Scientist: A methionine on one of the target's helices lies among the nanobody's aromatic side chains, with an arginine a turn away. The target is a Nif11 domain-containing protein from Cyanophyceae.

Target sequence: MSSQVAQFHQQVLQDRTLVEQLRTAGNFQGFVHLTVKLGKEHGYNFTQREVETYVRRNMLTLIRQFS

Starting nanobody: EVQLVESGGGLVQPGGSLRLSCAASGFTFSSYDMSWVRQAPGKGLEWVSYILSYDGFANYADSVKGRFTISRDNSKNTLYLQMNSLRAEDTASYYCAREYFLGVANRVWGQGTLVTVSS

Predicted complex (target, then binder):
Amino acid sequence: MSSQVAQFHQQVLQDRTLVEQLRTAGNFQGFVHLTVKLGKEHGYNFTQREVETYVRRNMLTLIRQFS
Amino acid sequence: EVQLVESGGGLVQPGGSLRLSCAASGFTFSSYDMSWVRQAPGKGLEWVSYILSYDGFANYADSVKGRFTISRDNSKNTLYLQMNSLRAEDTASYYCAREYFLGVANRVWGQGTLVTVSS
């Protein structure tokens, strides 16, 4: 079973509005904060630490997907 | 004016090493994530490595992991890429970039430095 962060990541890729919102984050900490906020708004329950871990493990994949 | 100037490229034999530098000016270097991106002749862009401004955490493409090391020296406003065990497929123009974490807007590119790996 995928983590909630990984599930939200897949939802983000299918939703242009979410992609564009996340592109405005400006830095790592801003992105983490915004991801937690948007995740909660979309029914997820994951923490800042969980997002940080996920992003660090997937940085280059995320860059390619959001480019 | 924001500027990124790469240097250190050249011709090197397979198995050799090079150290690329990227001199940054016109912005608060320590506040920005940085990356190295390469473009092989006739190919698209490949993100090779990314380094966070927050704590210096670095990530690498699988194709270079274990061979390349990104680093930064905030006191010198300089980004580095140490390239060891070079292979023919590493031949490319190498660019440093100032990143706006995952955003395409505000990304700033250097002019690039050519690395040719050939026997």

Colleague: Numbering runs sequentially along each chain, with no antibody scheme. All structures and outcomes here are computed, and none has been confirmed by experiment. Each mutant is compared with the reference, the best design so far.

Scientist: Take N to T at position 59 of the binder, in CDR2, where asparagine lies against target M59 and L60. How does that rank?

Colleague: Level with the reference in predicted binding, so it isn't kept. Threonine touches the same residues, suggesting that either small polar side chain serves.

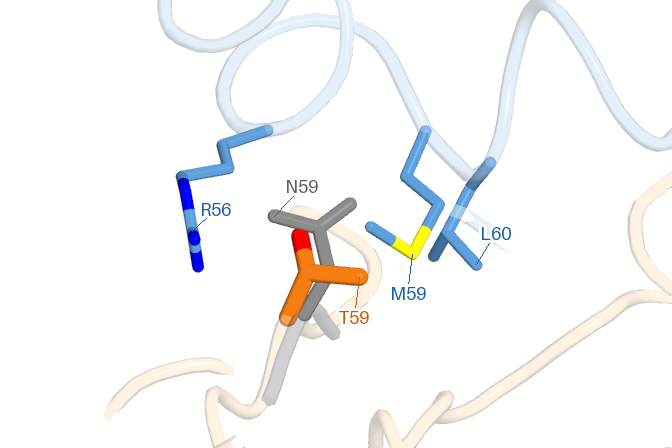
N to T at position 59 beside target R56, M59 and L60, with the old side chain gray, the new one orange and the target blue. Only one of the repeated predictions is pictured each time, with dashes for its possible hydrogen bonds; only those that persist from model to model count as bonds in the text.

Scientist: In CDR3, Y100 rests on target T24 and G26 and hydrogen-bonds to the T24 backbone. Would Y to R at position 100 strengthen the grip?

Colleague: No, predicted binding stays roughly where it was, and the reference stands. Arginine only grazes G26, so the tyrosine's contacts seem dispensable.

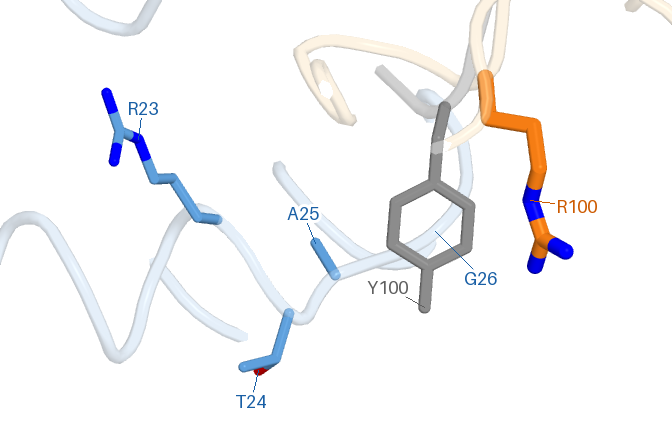
Y to R at position 100 beside target R23 through G26.

Scientist: Binder R107 just brushes target I63 and S67. Can I order R to T at position 107 without losing binding?

Colleague: No, binding is predicted to drop sharply, and no reliable complex emerges. Such light contacts don't explain that; the arginine may help shape CDR3.

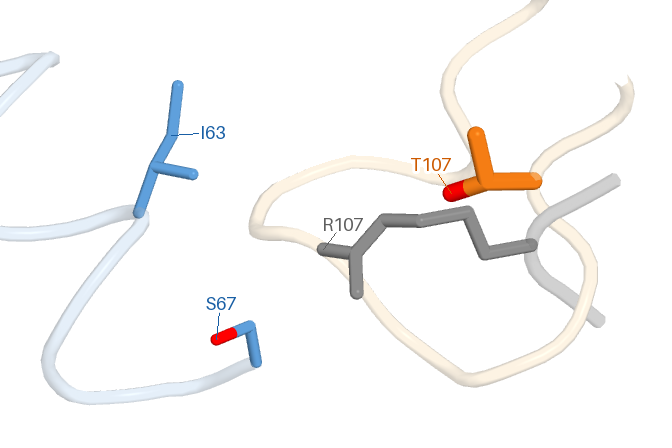
R to T at position 107 near target I63 and S67.

Scientist: How about D to N at position 55 with N to H at position 59? The aspartate forms a salt bridge with target R56, and the asparagine meets target M59 and L60.

Colleague: Far below the reference in the predictions, with no trustworthy placement. Neutralizing the aspartate forfeits a charge pair, though the bulkier histidine could also be responsible.

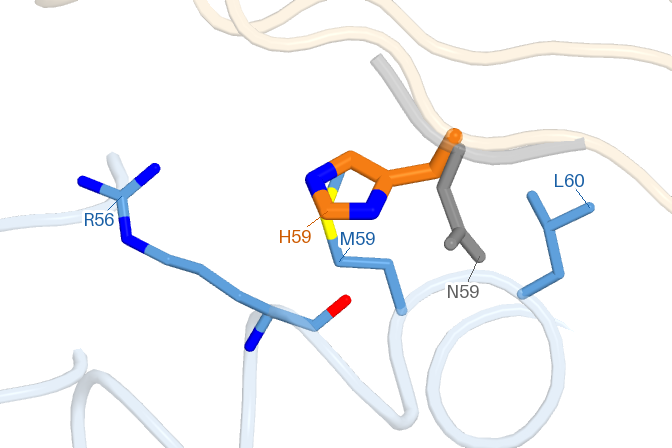
N to H at position 59, overlaid on the earlier pose near target R56, M59 and L60.

Scientist: Would F to L at position 57 plus R to N at position 107 tighten the hold? F57 covers target R56 and M59, while R107 skims target I63 and S67.

Colleague: No, the predicted grip weakens greatly, and the binding geometry becomes uncertain. Replacing R107 was already costly alone, so this says little about leucine.

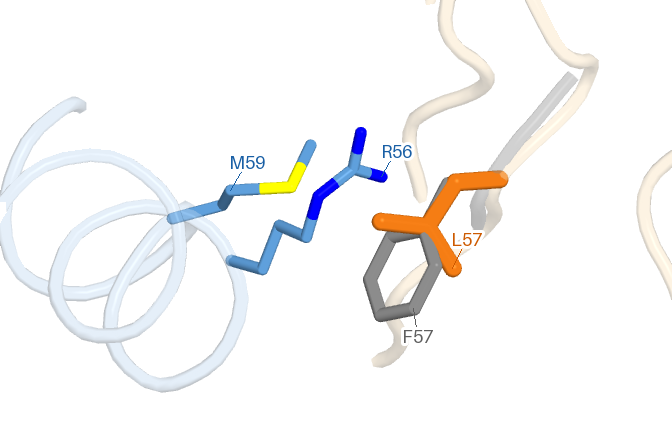
F to L at position 57, overlaid on the earlier pose near target R56 and M59.

Scientist: Is L to I at position 52 with Y to D at position 54 safe to order? L52 sits against target F28 and M59, and Y54 against target F28 and Q29.

Colleague: No, binding likely drops. Isoleucine now meets target R56, which the aspartate hardly reaches. Binder Y50 picks up target L60, but Y100 leaves target T24. Uncovering the hydrophobic F28 is a plausible cost.

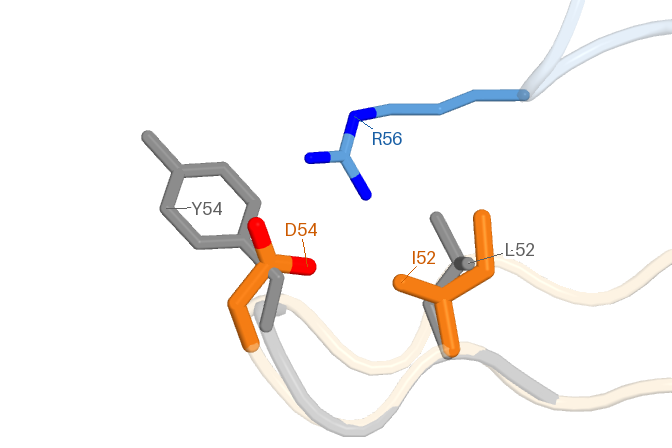
L to I at position 52 and Y to D at position 54 near target R56, with the old binder overlaid on the new pose.

Scientist: Where would you rank D to E at position 33 with F to M at position 101? D33, in CDR1, grazes target F28; F101 nestles among target N27, F28, F31 and V55.

Colleague: Far below the reference, by prediction, with no dependable arrangement. Flexible methionine may fill that aromatic patch less well than a ring, but the glutamate's effect can't be separated.

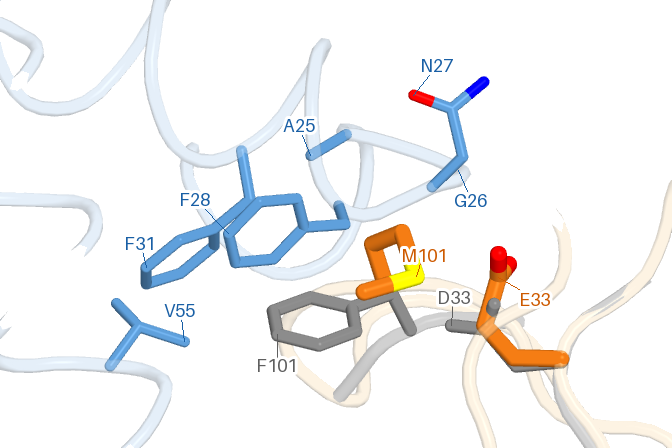
F to M at position 101 and D to E at position 33, overlaid on the earlier pose near target N27, F28, F31 and V55.

Scientist: Would F to L at position 101, in that same patch, strengthen binding alongside G to D at position 103? The glycine scarcely reaches target R23.

Colleague: No, the modelled grip weakens. Leucine touches target N27, F31 and M59 but misses F28 and V55, and aspartate still only brushes R23. Binder L52 and F57 lose target M59, and Y100 loses target T24. Leucine may be too small to span the patch.

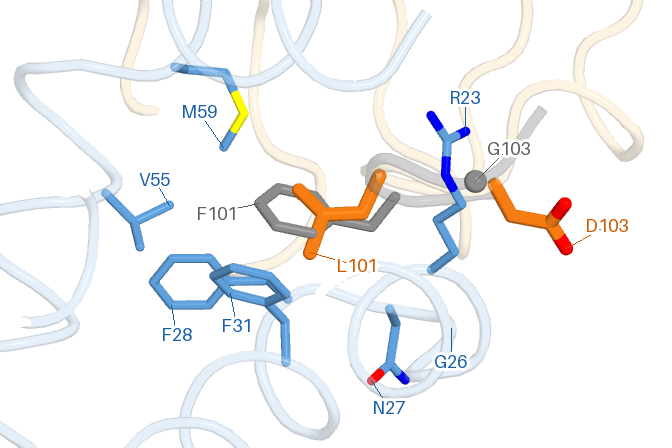
F to L at position 101 and G to D at position 103 with target R23, N27, F28, F31, V55 and M59.

Scientist: Can I order Y to E at position 54 with F to I at position 57? The tyrosine lies on target F28 and Q29, the phenylalanine on target R56 and M59.

Colleague: No, expect a steep drop. Neither replacement keeps a stable contact, and binder Y100 slips off target T24. The rings probably supply broad surfaces that these side chains lack.

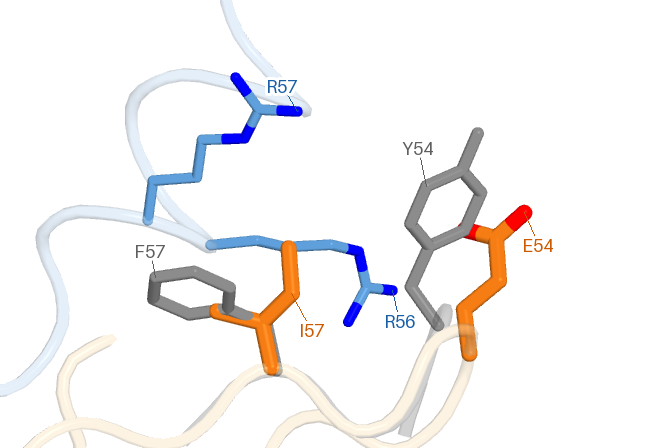
Y to E at position 54 and F to I at position 57 near target R56 and R57, with the old binder overlaid on the new pose.

Scientist: Binder L102 tucks against target F31, L62, I63 and F66. How does L to F at position 102 rank?

Colleague: Far below the reference in predicted binding, with no convincing complex. The surroundings are hydrophobic, so the likely problem is room for a rigid ring.

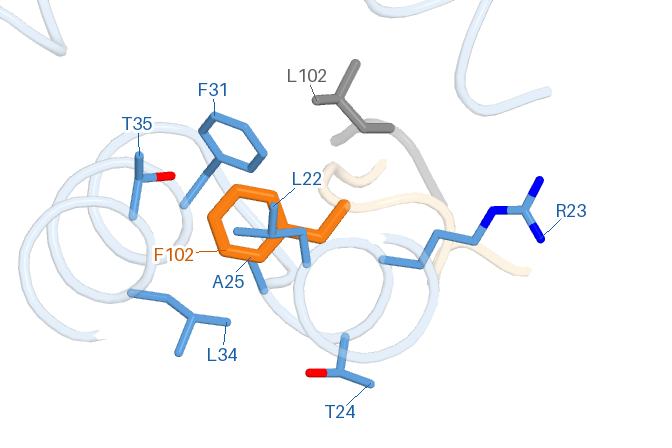
L to F at position 102, overlaid on the earlier pose near target L22, F31, L34 and T35.

Scientist: Would L to Y at position 52 with F to Q at position 101 improve the grip? L52 contacts target F28 and M59, and F101 the patch around target F28 and F31.

Colleague: No, predicted binding weakens severely, and the placement is unresolved. Tyrosine may crowd its neighbors, while glutamine brings a polar amide to a largely nonpolar surface. Either could suffice.

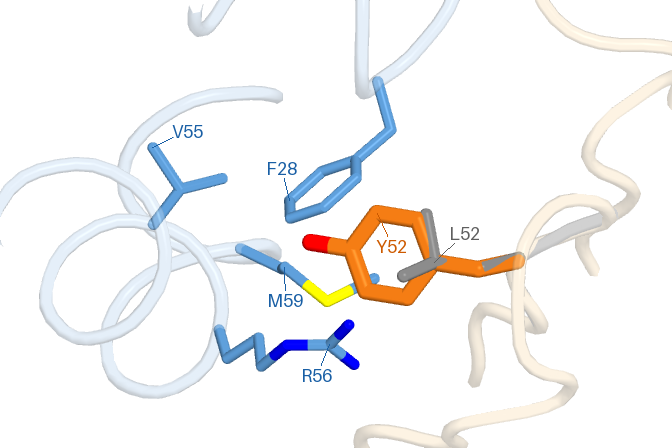
L to Y at position 52, overlaid on the earlier pose near target F28, V55, R56 and M59.

Scientist: Could I safely order F to N at position 101 with L to F at position 102? Both original residues lean on target F31, with F101 also on F28 and L102 on F66.

Colleague: No, binding likely falls a long way, again without a credible structure. Phenylalanine at 102 did that alone, and the smaller neighbor doesn't rescue it.

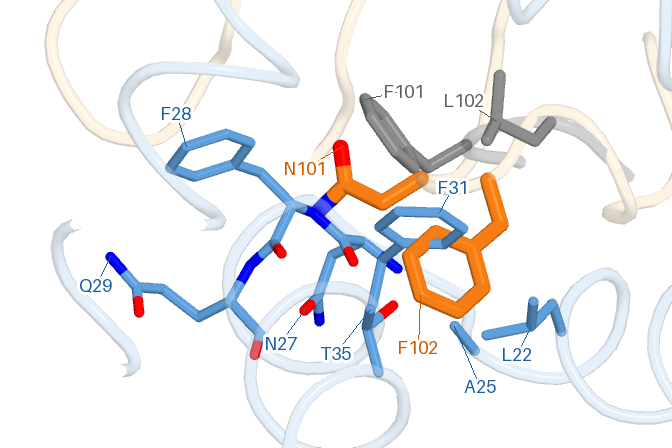
L to F at position 102 and F to N at position 101, overlaid on the earlier pose near target L22, N27, F28 and F31.

Scientist: Binder V104 touches target S67. Where does V to P at position 104 rank?

Colleague: Above the reference in predicted binding, so this mutant becomes the reference. Proline keeps S67 and adds target R23 and F66, while binder E99 reaches target I63. Its ring restricts the backbone and may hold CDR3 in a fitting shape.

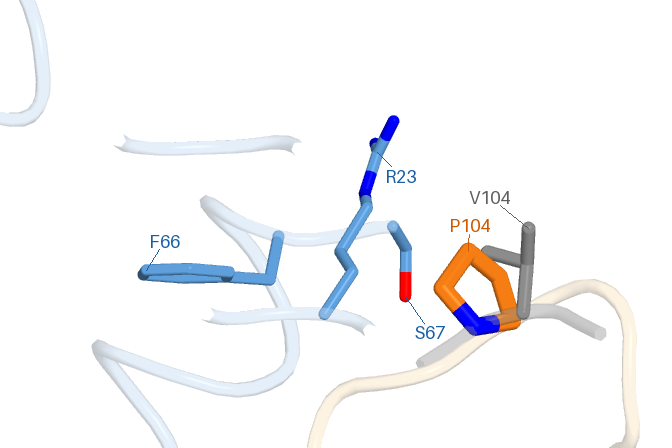
V to P at position 104 with target R23, F66 and S67.

Scientist: Would N to T at position 59 with L to A at position 102 strengthen that design? Here N59 touches target M59 and L60 and hydrogen-bonds to the R56 backbone. L102 contacts target F31, L62, I63 and F66.

Colleague: Yes, it strengthens predicted binding, and both substitutions carry forward. Threonine keeps the packing without the hydrogen bond. Alanine retains F31 and F66, and binder F101 gains I63 as E99 loses it. A smaller residue may let the loop settle closer, which fits the trouble with phenylalanine there. Threonine was neutral earlier, but alanine isn't tested alone.

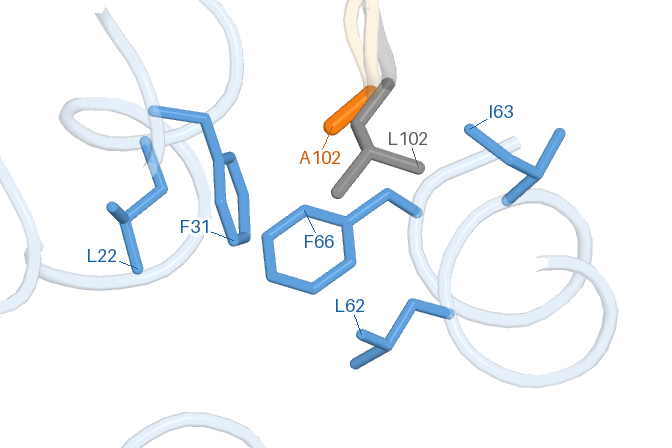
L to A at position 102 with target L22, F31, L62, I63 and F66.

Scientist: Can I order Y to R at position 100 with G to N at position 103? Y100 now rests on target G26, and G103 skims target R23.

Colleague: Yes, binding should improve, and this becomes the reference. Arginine only brushes G26, while asparagine hydrogen-bonds to the R23 backbone. That bond is a plausible source of the gain, since arginine was neutral before, though the pair isn't separated in this background.

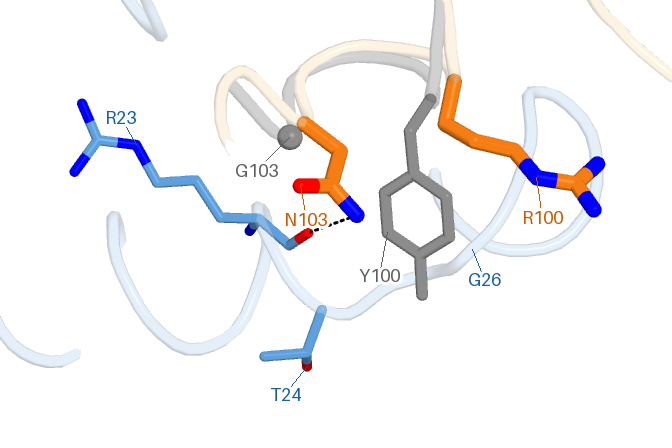
Y to R at position 100 and G to N at position 103 with target R23, T24 and G26.

Scientist: How should I rank L to V at position 52 with P to D at position 104? L52 meets target F28 and M59; P104 meets target R23, F66 and S67.

Colleague: Far below the reference, as modelled. Valine keeps both partners, aspartate keeps S67 and forms a salt bridge with R23, and binder R100 settles on target G26. But the F66 contact goes, binder Y54 leaves F28, and N103 loses its hydrogen bond. The charge pair apparently can't make up for those losses.

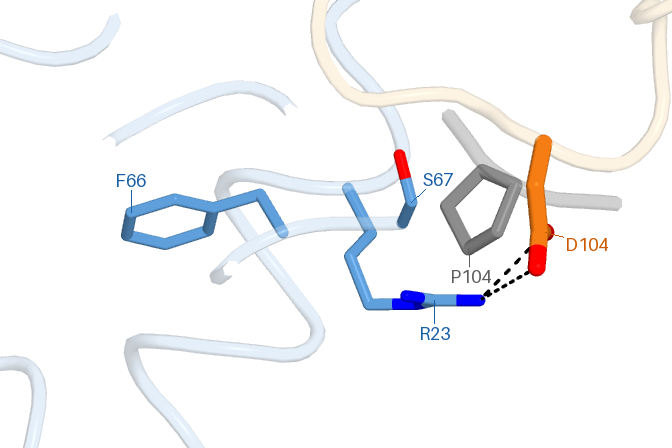
P to D at position 104 with target R23, F66 and S67.

Scientist: Would L to V at position 52 with D to E at position 55 strengthen the grip? That changes the contact with target F28 and M59 and the partner of target R56.

Colleague: No, the predicted grip is much weaker. Glutamate keeps the salt bridge, but valine loses M59. Binder S31 and D33 engage target N27, and D33 bonds to the F28 backbone. Meanwhile P104 leaves target R23 and F66, and binder R107 loses a hydrogen bond it had formed with target S67. The altered side-chain lengths may tilt the binder.

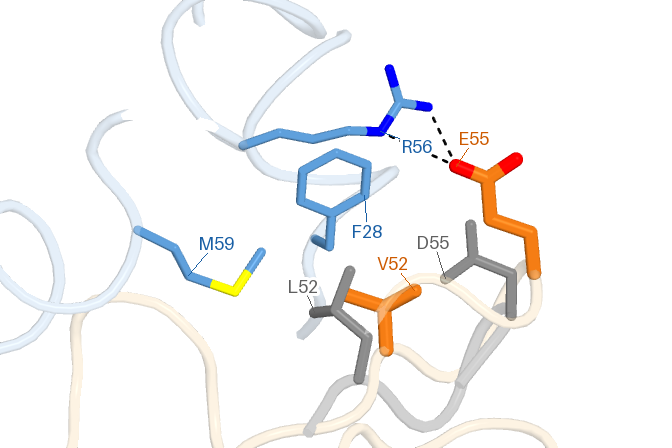
L to V at position 52 and D to E at position 55 with target F28, R56 and M59.

Scientist: Can I order just L to F at position 52, where leucine bridges target F28 and M59?

Colleague: No, binding likely drops heavily. The ring keeps both and adds target R56; binder E99 gains target I63, and R100 and F101 make new contacts with target N27. Yet binder Y54 loses target F28 and Q29, and F57 loses M59. The extra bulk seems to displace its neighbors.

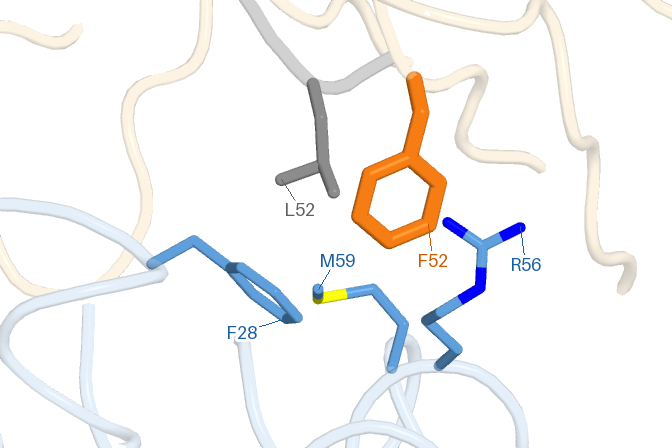
L to F at position 52 with target F28, R56 and M59.

Scientist: How does L to D at position 52 with F to P at position 57 rank? Both originals touch target M59, with L52 also on F28 and F57 on R56.

Colleague: Far below the reference in the predictions, and the binder shifts. Aspartate touches F28 and pairs with R56 in place of binder D55, while proline keeps only R56. Binder D33 gains target N27 and the F28 backbone, and W47 reaches M59, but Y54 leaves F28 and Q29. Stripping CDR2's hydrophobic surface probably outweighs the additions.

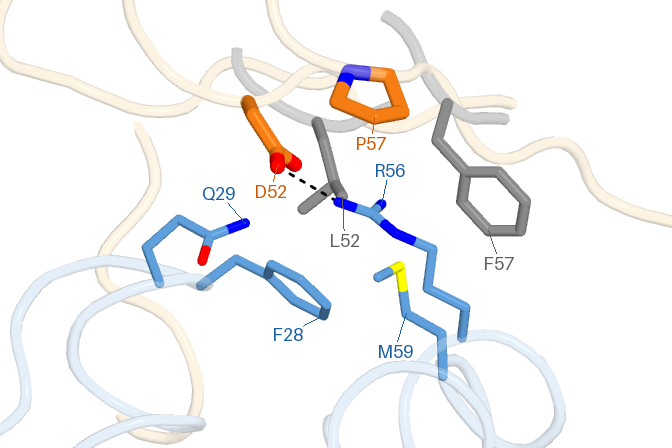
L to D at position 52 and F to P at position 57 with target F28, Q29, R56 and M59.

Scientist: Which design is best overall?

Colleague: The one carrying T59, R100, A102, N103 and P104. Its predicted binding is far better than the start's, with a confidently modelled interface.

Final nanobody: EVQLVESGGGLVQPGGSLRLSCAASGFTFSSYDMSWVRQAPGKGLEWVSYILSYDGFATYADSVKGRFTISRDNSKNTLYLQMNSLRAEDTASYYCARERFANPANRVWGQGTLVTVSS

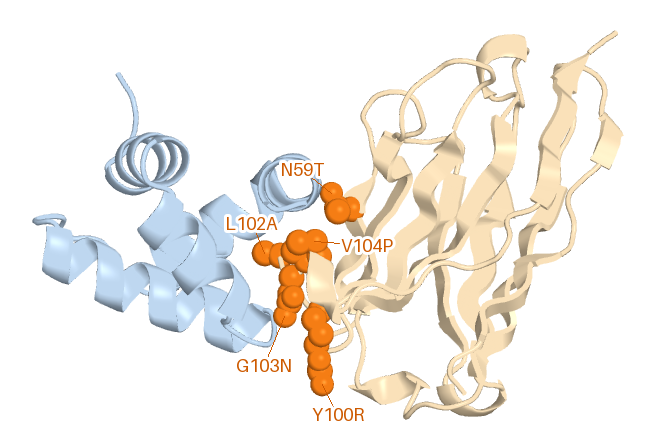
The whole final complex, with the target pale blue, the binder pale orange and side chains that differ from the start as orange spheres.

Scientist: What does this target want from a binder?

Colleague: The predictions favor hydrophobic cover over target F28, F31, M59 and I63. Binder F101 spans them, supported by W47 and Y50 around I63 and by L52, Y54 and F57 around F28 and M59. Keep leucine at 52, those aromatic rings, and D55 opposite target R56, though much of that evidence comes from paired substitutions.

In CDR3, they favor a small residue at 102 against target F31 and F66, asparagine at 103 for the R23 backbone, proline at 104, and arginine at 107 near S67. Positions 59 and 100 tolerate some change. Avoid phenylalanine at 52 or 102, and be wary of trading nonpolar packing for charge: mutants that gained a salt bridge that way still had much weaker predicted binding.